Mutating a nanobody against a DUF1735 domain-containing protein

The surface covered by the starting nanobody (VHH) comprised a loop rich in small residues, an exposed leucine between glycines with a glutamate nearby, and part of the strand at the target's C-terminal end. All structures were modelled, and every effect on binding came from calculation rather than experiment.

Target sequence: MAKFINFNIVGGYDVATGAADASLNGDNLVAVDGILNVKAEAGLGGEYNVVLQLTGGLSCRVTCSTDADATDPAASIPSASNYLALMKKAVNRAITANPGGVKASVILPLDSDDPNIKYDESLRVYWKDILIS

Starting nanobody sequence: QVQLVESGGGLVQAGGSLRLSCAASGYTSSIARIGWFRQAPGKEREGVAAMYWGESRTLYADSVKGRFTISRDKGKNTVYLQMDSLKPEDTATYYCAADVPLSYRSYAYQWGQGTQVTVSS

The two are predicted to dock like this:
Amino acid sequence: MAKFINFNIVGGYDVATGAADASLNGDNLVAVDGILNVKAEAGLGGEYNVVLQLTGGLSCRVTCSTDADATDPAASIPSASNYLALMKKAVNRAITANPGGVKASVILPLDSDDPNIKYDESLRVYWKDILIS
Amino acid sequence: QVQLVESGGGLVQAGGSLRLSCAASGYTSSIARIGWFRQAPGKEREGVAAMYWGESRTLYADSVKGRFTISRDKGKNTVYLQMDSLKPEDTATYYCAADVPLSYRSYAYQWGQGTQVTVSS
């Protein structure tokens, strides 16, 4: 079991204000034993979020998009209702991973479990924002 | 405190149009961005469209791009959602919502009461 899951942020972006925030960039670690449950949800601008309920009454919201450059946090992710389920699955895979080190990065899927939906290798999904409250 | 009141919902035929309004009042200078969620019975709530309060930048869910337009009256605290080419799958309760800061990088949505949109085939 990993001791931490990692959200590597590229082109960090404050979703609520619409401002680029390079201080978010890089690894953002969340302790696995601090996570009570995981959900995924859409945000107001159509961006997708993972929400981790944490110990101590805290929660952690992590936002993703296809925007590498911090210009549009809601930049298109395929609008299939099953993408929220795929995000939750990716987080749970990282929580249960047994890596050679102490952390497991959360890797967002580029394709669907539906065999009729083709993988698009040109489409990349990035973590953009992380907020603990 | 911010208050949001929606209006403009109703029954419309497929292919028709509606315009929703959201009037914001109270401490509106605290709004960072504003827009709409929708939720159909038995389905998860989804973001539809939003705009940043202090600028004209707009965001749309893929499912509504090219059909829905979010806008704001210049100098007024009213936001509109123009919904064109409506489909039965657009049937939902539409909620106006605003991102309002609680503290540094801590935000919560303020919610309107919701307005029903029903699109008949």

Residues are numbered sequentially along each chain, without an antibody numbering scheme. Every mutation was in the nanobody, and each trial was built on and compared with the best design so far.

Trial 1 combined p.Gly35Arg in CDR1 with p.Ser106Lys in CDR3. Gly35 had grazed the target's Leu44, and Ser106 had lain just within reach of its Leu131 and Ser133. The variant was predicted to bind much more weakly, and no reliable binding mode emerged. Long, positively charged side chains may have been hard to accommodate beside leucines, but either mutation could have been responsible.

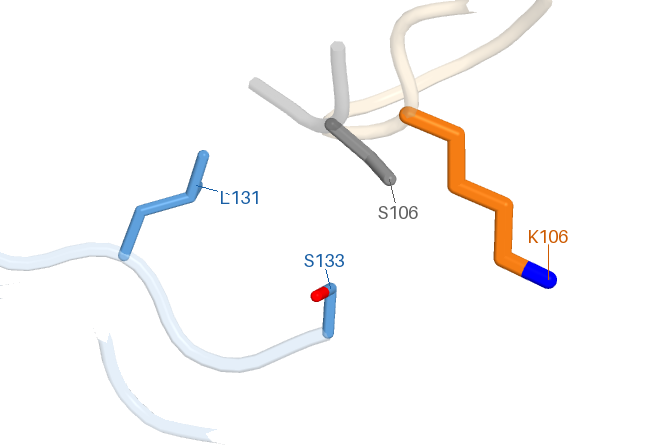
p.Ser106Lys overlaid on the earlier pose near target Leu131 and Ser133, with the old side chain gray, the new one orange and target residues blue. The close-ups each come from a single predicted structure, whose polar contacts are dashed; the text counts only contacts that most of the models share.

Trial 2 paired p.Tyr52Phe in CDR2 with p.Arg105Lys in CDR3. Tyr52 had hydrogen-bonded to the backbone of target Val15 and rested against Thr17 and Gly18. Arg105 had formed salt bridges with target Asp14 and Asp129, hydrogen-bonded to the Ile130 backbone and leaned on Leu131. Predicted binding was essentially unchanged, and the pair was not kept. Phe52 lay along target Ala16, Thr17 and Gly18, while Lys105 only brushed Ser133. The retained ring and new packing elsewhere, including nanobody Pro101 on target Ala16, may have offset the lost polar bonds.

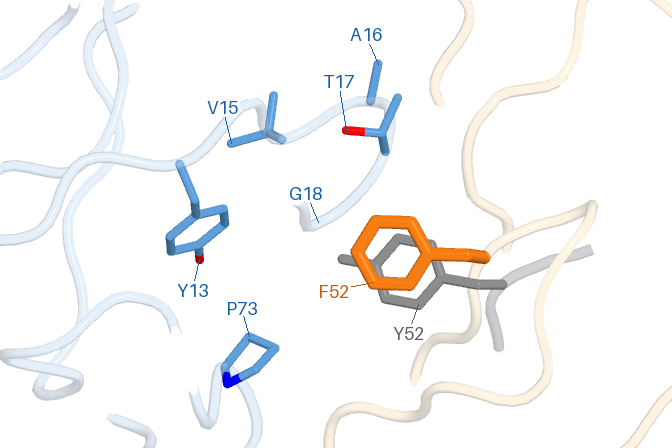
p.Tyr52Phe beside target Val15, Ala16, Thr17 and Gly18.

Trial 3 introduced p.Arg33Met in CDR1 and p.Ala97Ile in CDR3. Arg33 had lain against target Leu44 and formed a salt bridge with Glu47, whereas Ala97 had scarcely reached Leu44. The pair was computed to be strongly unfavorable, leaving the nanobody's placement uncertain. Methionine can mimic arginine's nonpolar stem but not its charge, and the branched isoleucine may have added crowding.

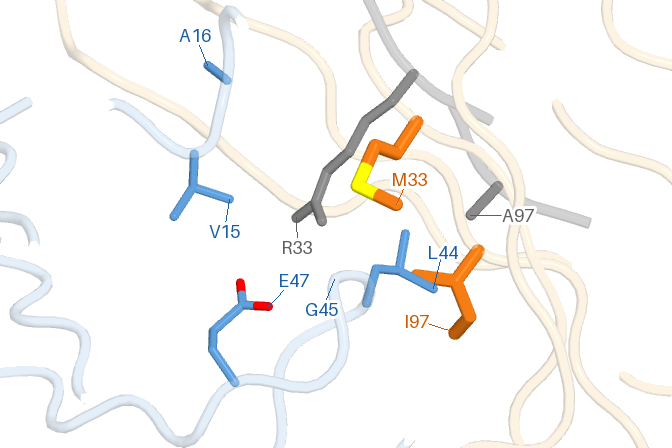
p.Arg33Met and p.Ala97Ile, with target Leu44, Gly45 and Glu47.

Trial 4 revisited p.Gly35Arg, now with p.Tyr109Phe in CDR3. Gly35 had skimmed target Leu44, and Tyr109 had both packed against that leucine and hydrogen-bonded to its backbone. The variant was predicted to bind about as tightly as before and was set aside. Neither new residue held a steady target contact, and the nanobody shifted: its Arg33 left target Leu44 and Glu47 for the Val15 backbone, and its Leu59 settled on Leu44. Arginine at 35 was thus tolerable here, perhaps because of the rearrangement.

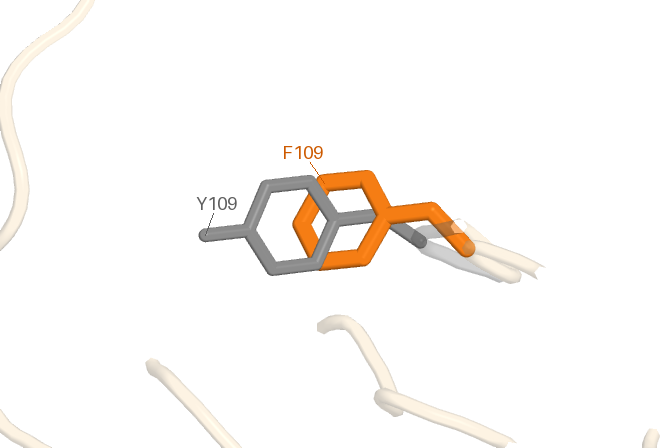
p.Tyr109Phe, with the old nanobody overlaid on the new pose and no target residue near enough to draw.

In trial 5, p.Arg33Gln replaced the partner of target Leu44 and Glu47, and p.Ser106Lys replaced the serine bordering Leu131 and Ser133. Together they were predicted to destabilize the complex severely, and the model found no dependable pose. Shorter, neutral glutamine could not form the salt bridge, although Lys106, shared with trial 1, was also suspect.

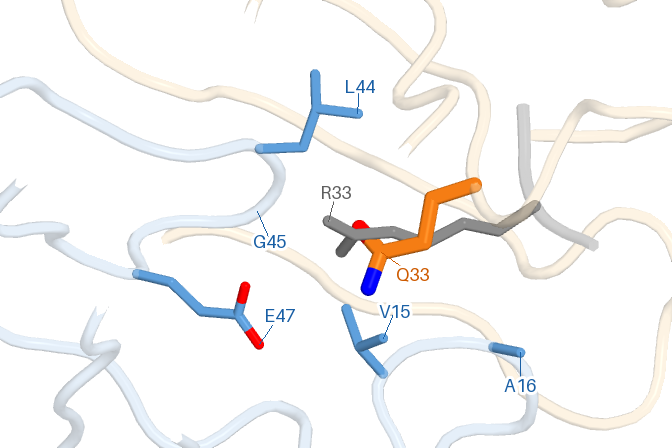
p.Arg33Gln near target Leu44, Gly45 and Glu47.

Trial 6 made p.Tyr52Asn and p.Arg57Lys, both in CDR2. Tyr52 had covered the target's Val15 to Gly18 stretch, while Arg57 had hydrogen-bonded to Tyr13 and the Gly18 backbone and packed against Gly18. Much weaker binding was predicted, with no trustworthy arrangement of the chains. Since phenylalanine had been tolerated at 52, loss of the ring was a plausible cause, though the lysine's share was unknown.

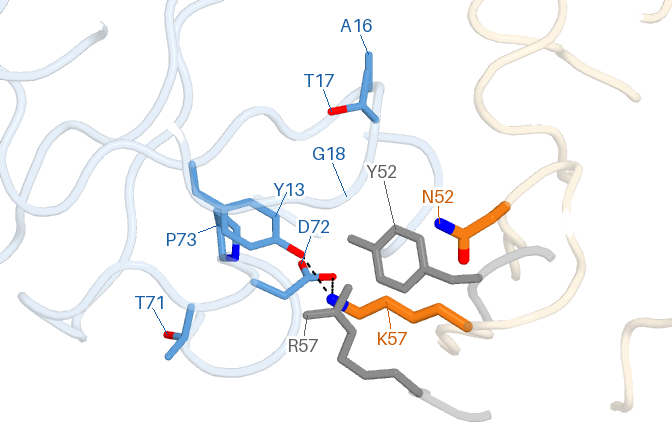
p.Tyr52Asn and p.Arg57Lys beside target Tyr13, Ala16, Thr17 and Gly18.

Trial 7 applied p.Ile34Tyr and p.Gly35Val to CDR1 neighbors that had made only glancing contact with target Leu44. This combination was computed to be highly unfavorable. It yielded no clear binding mode, possibly because the added bulk crowded the leucine or disturbed the nanobody's own packing.

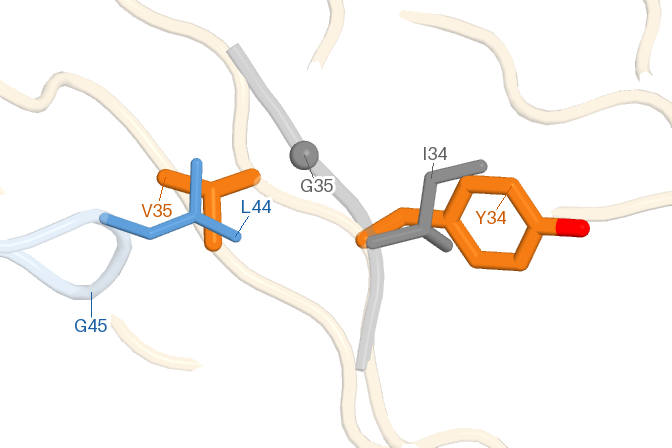
p.Ile34Tyr and p.Gly35Val overlaid on the earlier pose near target Leu44 and Gly45.

Trial 8 joined p.Gly35Asp, at the edge of target Leu44, with p.Arg57Phe, at the residue that had bonded to Tyr13 and Gly18. The design was predicted to bind far more weakly and could not be placed with confidence. Phenylalanine lacks arginine's side-chain hydrogen-bond donors, and aspartate would bring a charge near a nonpolar surface; either might have been costly.

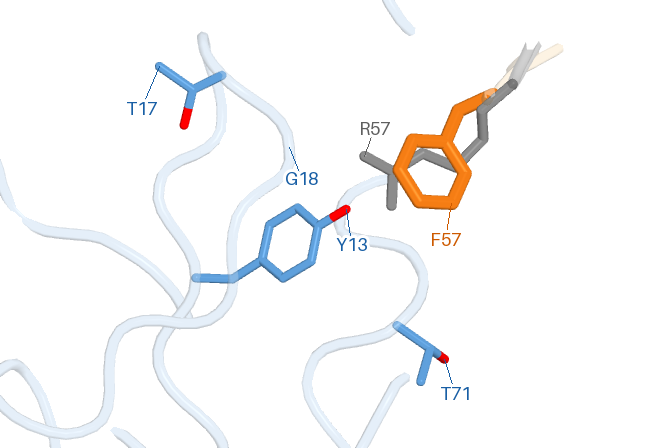
p.Arg57Phe overlaid on the earlier pose near target Tyr13, Thr17 and Gly18.

Trial 9 tested p.Arg33Gly with p.Tyr52Arg. Arg33 had engaged target Leu44 and Glu47, and Tyr52 had met Val15, Thr17 and Gly18. A large destabilization of the complex was predicted, and the pose was unresolved. An arginine at 52 apparently could not make up for removing both the side chain at 33 and the aromatic ring.

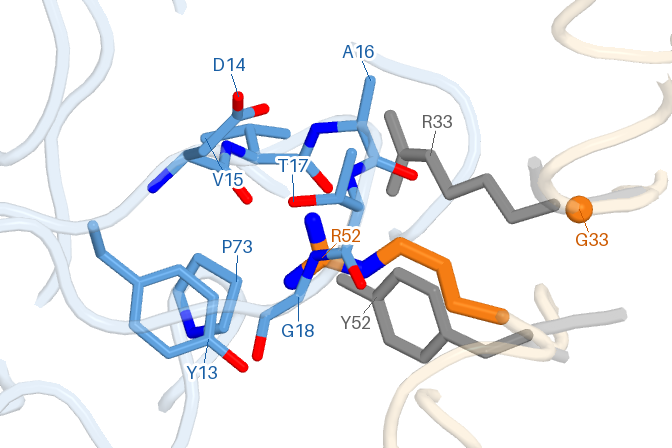
p.Arg33Gly and p.Tyr52Arg overlaid on the earlier pose, with target Tyr13 through Gly18.

Trial 10 combined p.Arg33Phe and p.Tyr109Glu. Both original residues had pressed on target Leu44, with Arg33 also pairing with Glu47. The mutations were computed to be very unfavorable, and no convincing complex formed in the model. Exchanging a positive charge for a negative one around this patch probably suited neither the leucine nor the target's glutamate.

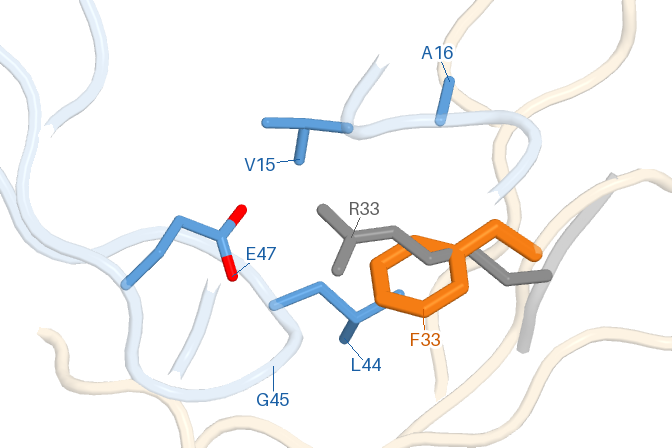
p.Arg33Phe overlaid on the earlier pose near target Leu44 and Glu47.

In trial 11, p.Arg33Asn accompanied p.Gly35Val. Arg33 had spanned target Leu44 and Glu47, and Gly35 had only just met Leu44. The nanobody was predicted to bind much more weakly, without a well-defined orientation. Asparagine lacks arginine's reach and charge, but Val35, also present in trial 7, may have contributed.

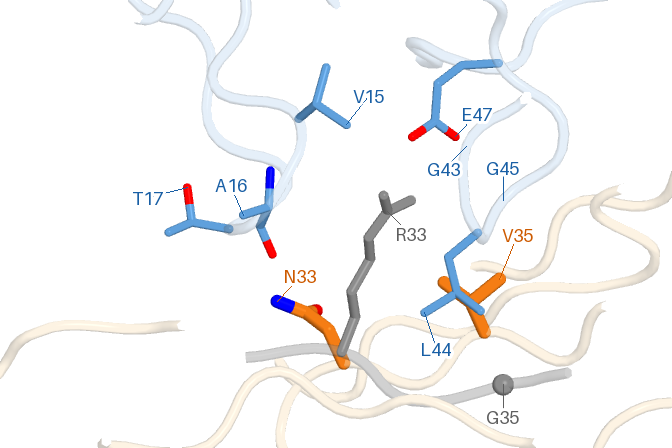
p.Arg33Asn and p.Gly35Val overlaid on the earlier pose near target Gly43, Leu44 and Glu47.

Trial 12 made p.Arg105Gly and p.Ser106His. Arg105 had paired with target Asp14 and Asp129 and contacted Ile130 and Leu131, while Ser106 had brushed Leu131 and Ser133. The computed effect was about neutral, so the starting design remained the best design so far. Both new residues merely grazed target Ser133. Nanobody Arg33 took over the Val15 backbone bond from Tyr52, and Asp99 and Pro101 gained packing on target Leu44 and Ala16, respectively. As in trial 2, Arg105's salt bridges appeared dispensable, perhaps because exposed ion pairs gain little over contact with water.

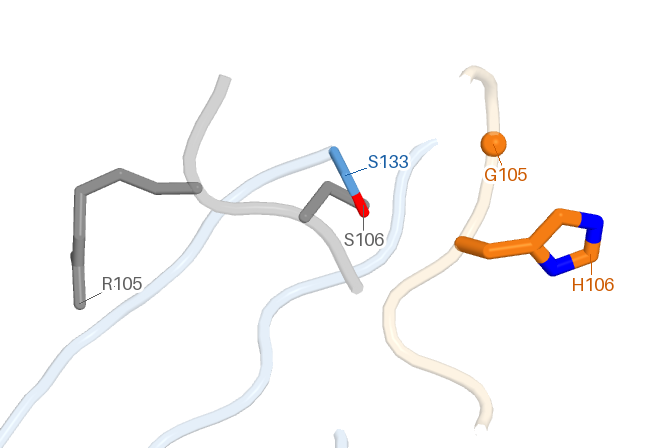
p.Arg105Gly and p.Ser106His near target Ser133, with the old nanobody overlaid on the new pose.

Trial 13 paired p.Arg57Lys with p.Ser106Leu. Arg57 had bonded to target Tyr13 and Gly18, and Ser106 had sat loosely by Leu131 and Ser133. This variant was predicted to bind more tightly and became the best design so far. Lys57 kept only the Tyr13 bond, while Leu106 packed against target Ile132 and Ser133. Nanobody Arg105 and Tyr107 gained backbone-to-backbone hydrogen bonds with target Ile132, and Tyr109 gave up its bond to Leu44 while gaining packing on Arg61. The nonpolar leucine may have helped CDR3 lie along the terminal strand, although neither mutation was tested alone. Lys57's presence here also pointed toward Asn52 as the difficulty in trial 6.

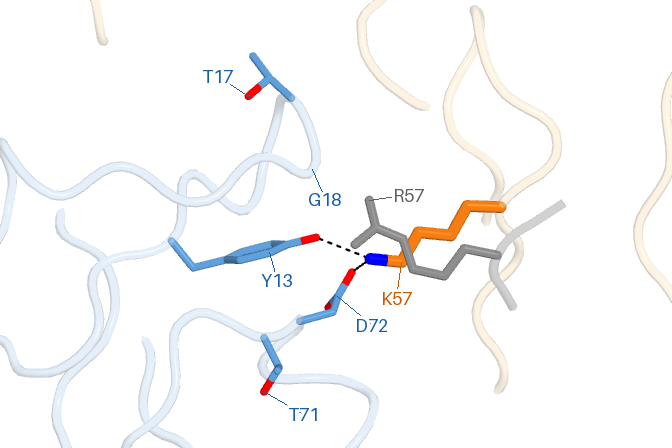
p.Arg57Lys beside target Tyr13, Thr17 and Gly18.

Trial 14 added p.Gly35Ser and p.Tyr107Ile to that design. Gly35 had been marginally in contact with target Leu44; Tyr107, in CDR3, had packed against Ala16 and Leu131 and shared backbone hydrogen bonding with Ile132. The pair was predicted to destabilize the complex greatly. Ser35 packed on Leu44, Ile107 kept the tyrosine's partners, and nanobody Tyr104 gained hydrogen bonds to target Asp21 and Ser23. However, salt bridges from nanobody Arg33 to target Glu47 and from nanobody Asp99 to target Arg61 disappeared. Those losses may have mattered, but the contacts did not fully explain so large a drop.

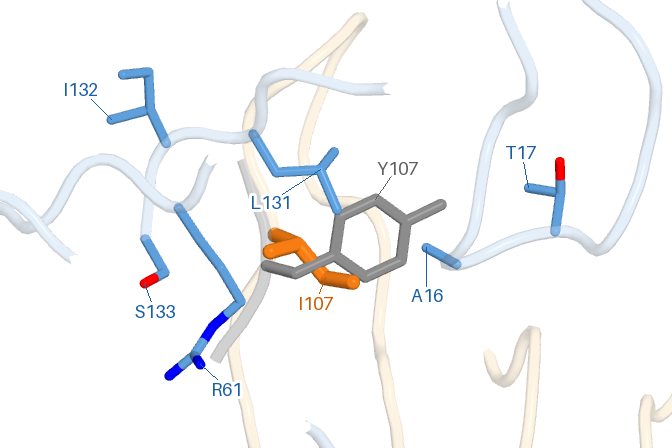
p.Tyr107Ile among target Ala16, Arg61, Leu131 and Ile132.

Trial 15 brought in p.Leu59Asp in CDR2 and p.Ala108Lys in CDR3. Leu59 had rested on target Gly45 and Ala74, whereas Ala108 had no lasting target contact. The mutations were predicted to stabilize the complex and were carried forward with Lys57 and Leu106. Asp59 kept the same packing despite nearing the like-charged target Asp72, and Lys108 made no persistent contact. Nanobody framework residues Val48 and Ala49 gained backbone hydrogen bonds with the backbone of target Leu44. Closer seating there might account for the gain, which the new side chains' own contacts did not explain.

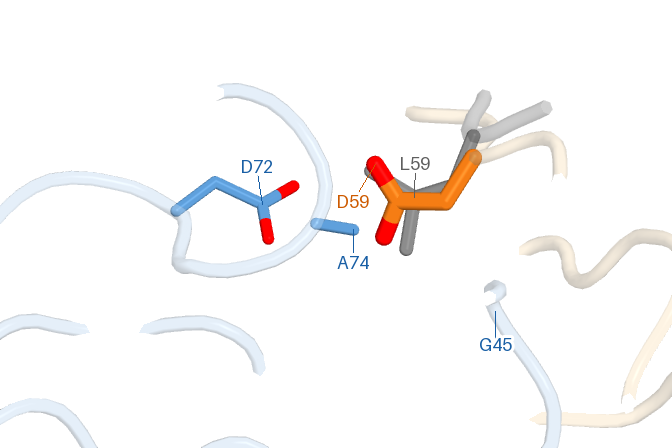
p.Leu59Asp beside target Gly45, Asp72 and Ala74.

Trial 16 tried p.Gly35Asp, next to target Leu44, with p.Tyr107Arg, at the residue that had contacted Ala16, Leu131 and Ile132. The variant was predicted to bind far more weakly than the best design so far, and its pose was indeterminate. Both mutations put charges by nonpolar groups, where shedding water was probably costly.

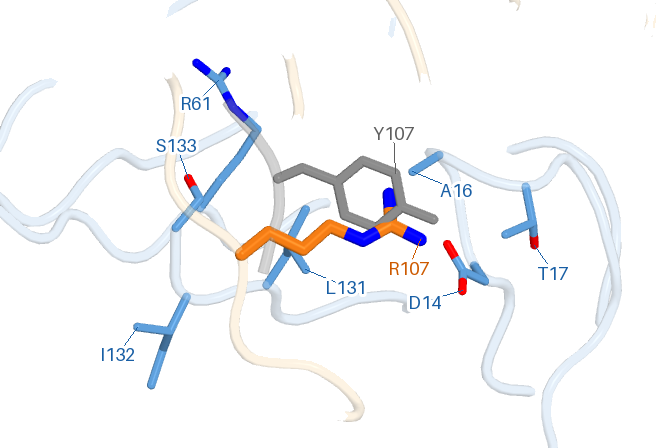
p.Tyr107Arg near target Ala16, Arg61, Leu131 and Ile132.

Trial 17 combined p.Tyr52Glu and p.Tyr109His. Tyr52 had bonded to the target's Val15 backbone and covered Ala16 through Gly18. Tyr109 had packed against target Leu44 and Arg61 and hydrogen-bonded to the latter. The pair was computed to be strongly unfavorable, with no credible docked position. Glutamate offered no ring to cover the loop, and the smaller histidine may not have spanned Tyr109's partners.

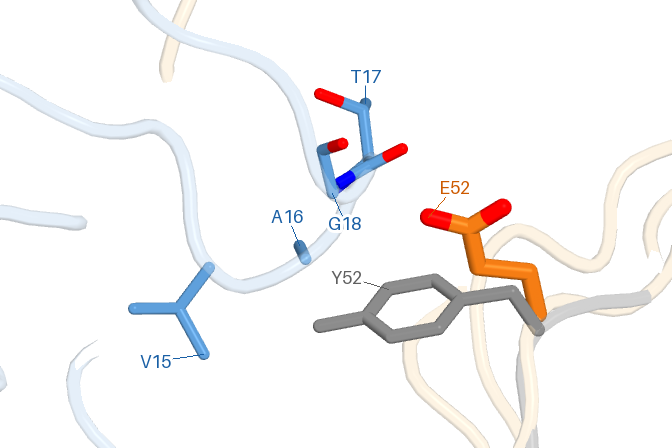
p.Tyr52Glu beside target Val15, Ala16, Thr17 and Gly18.

The best design overall came from trial 15 and carried p.Arg57Lys, p.Leu59Asp, p.Ser106Leu and p.Ala108Lys. It was predicted to bind much more tightly than the starting nanobody, through a confidently modelled interface.

Final nanobody sequence: QVQLVESGGGLVQAGGSLRLSCAASGYTSSIARIGWFRQAPGKEREGVAAMYWGESKTDYADSVKGRFTISRDKGKNTVYLQMDSLKPEDTATYYCAADVPLSYRLYKYQWGQGTQVTVSS

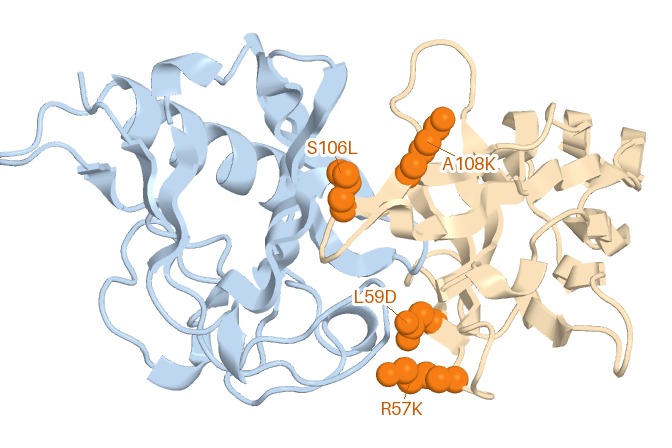
The final complex, with the target pale blue, the nanobody pale orange and side chains that differ from the start shown as orange spheres.

Because mutations came in pairs, preferences at single positions remained inferences. Around target Leu44, the predictions favored enclosure by nanobody Arg33, Phe37, Ala50 and Tyr109, with backbone bonds from Val48 and Ala49. Every variant lacking Arg33, the partner of target Glu47, fared much worse. Glycine was the safest choice at nanobody position 35, where only arginine was tolerated, once and in a shifted pose. Against the target's Tyr13 to Gly18 loop, the predictions favored an aromatic ring at nanobody position 52 and a long hydrogen-bond donor, lysine or arginine, at 57.

Along the target's terminal strand, they favored leucine at nanobody position 106, tyrosine at 107 and backbone pairing with target Ile132, with nanobody Asp99 and Tyr109 engaging target Arg61 nearby. Asp59 and Lys108 were favored as a pair, while Arg105 was replaceable in the starting design. The predictions argued against removing Arg33, losing the ring at 52 or 107, and placing lysine at 106 or glutamate or histidine at 109.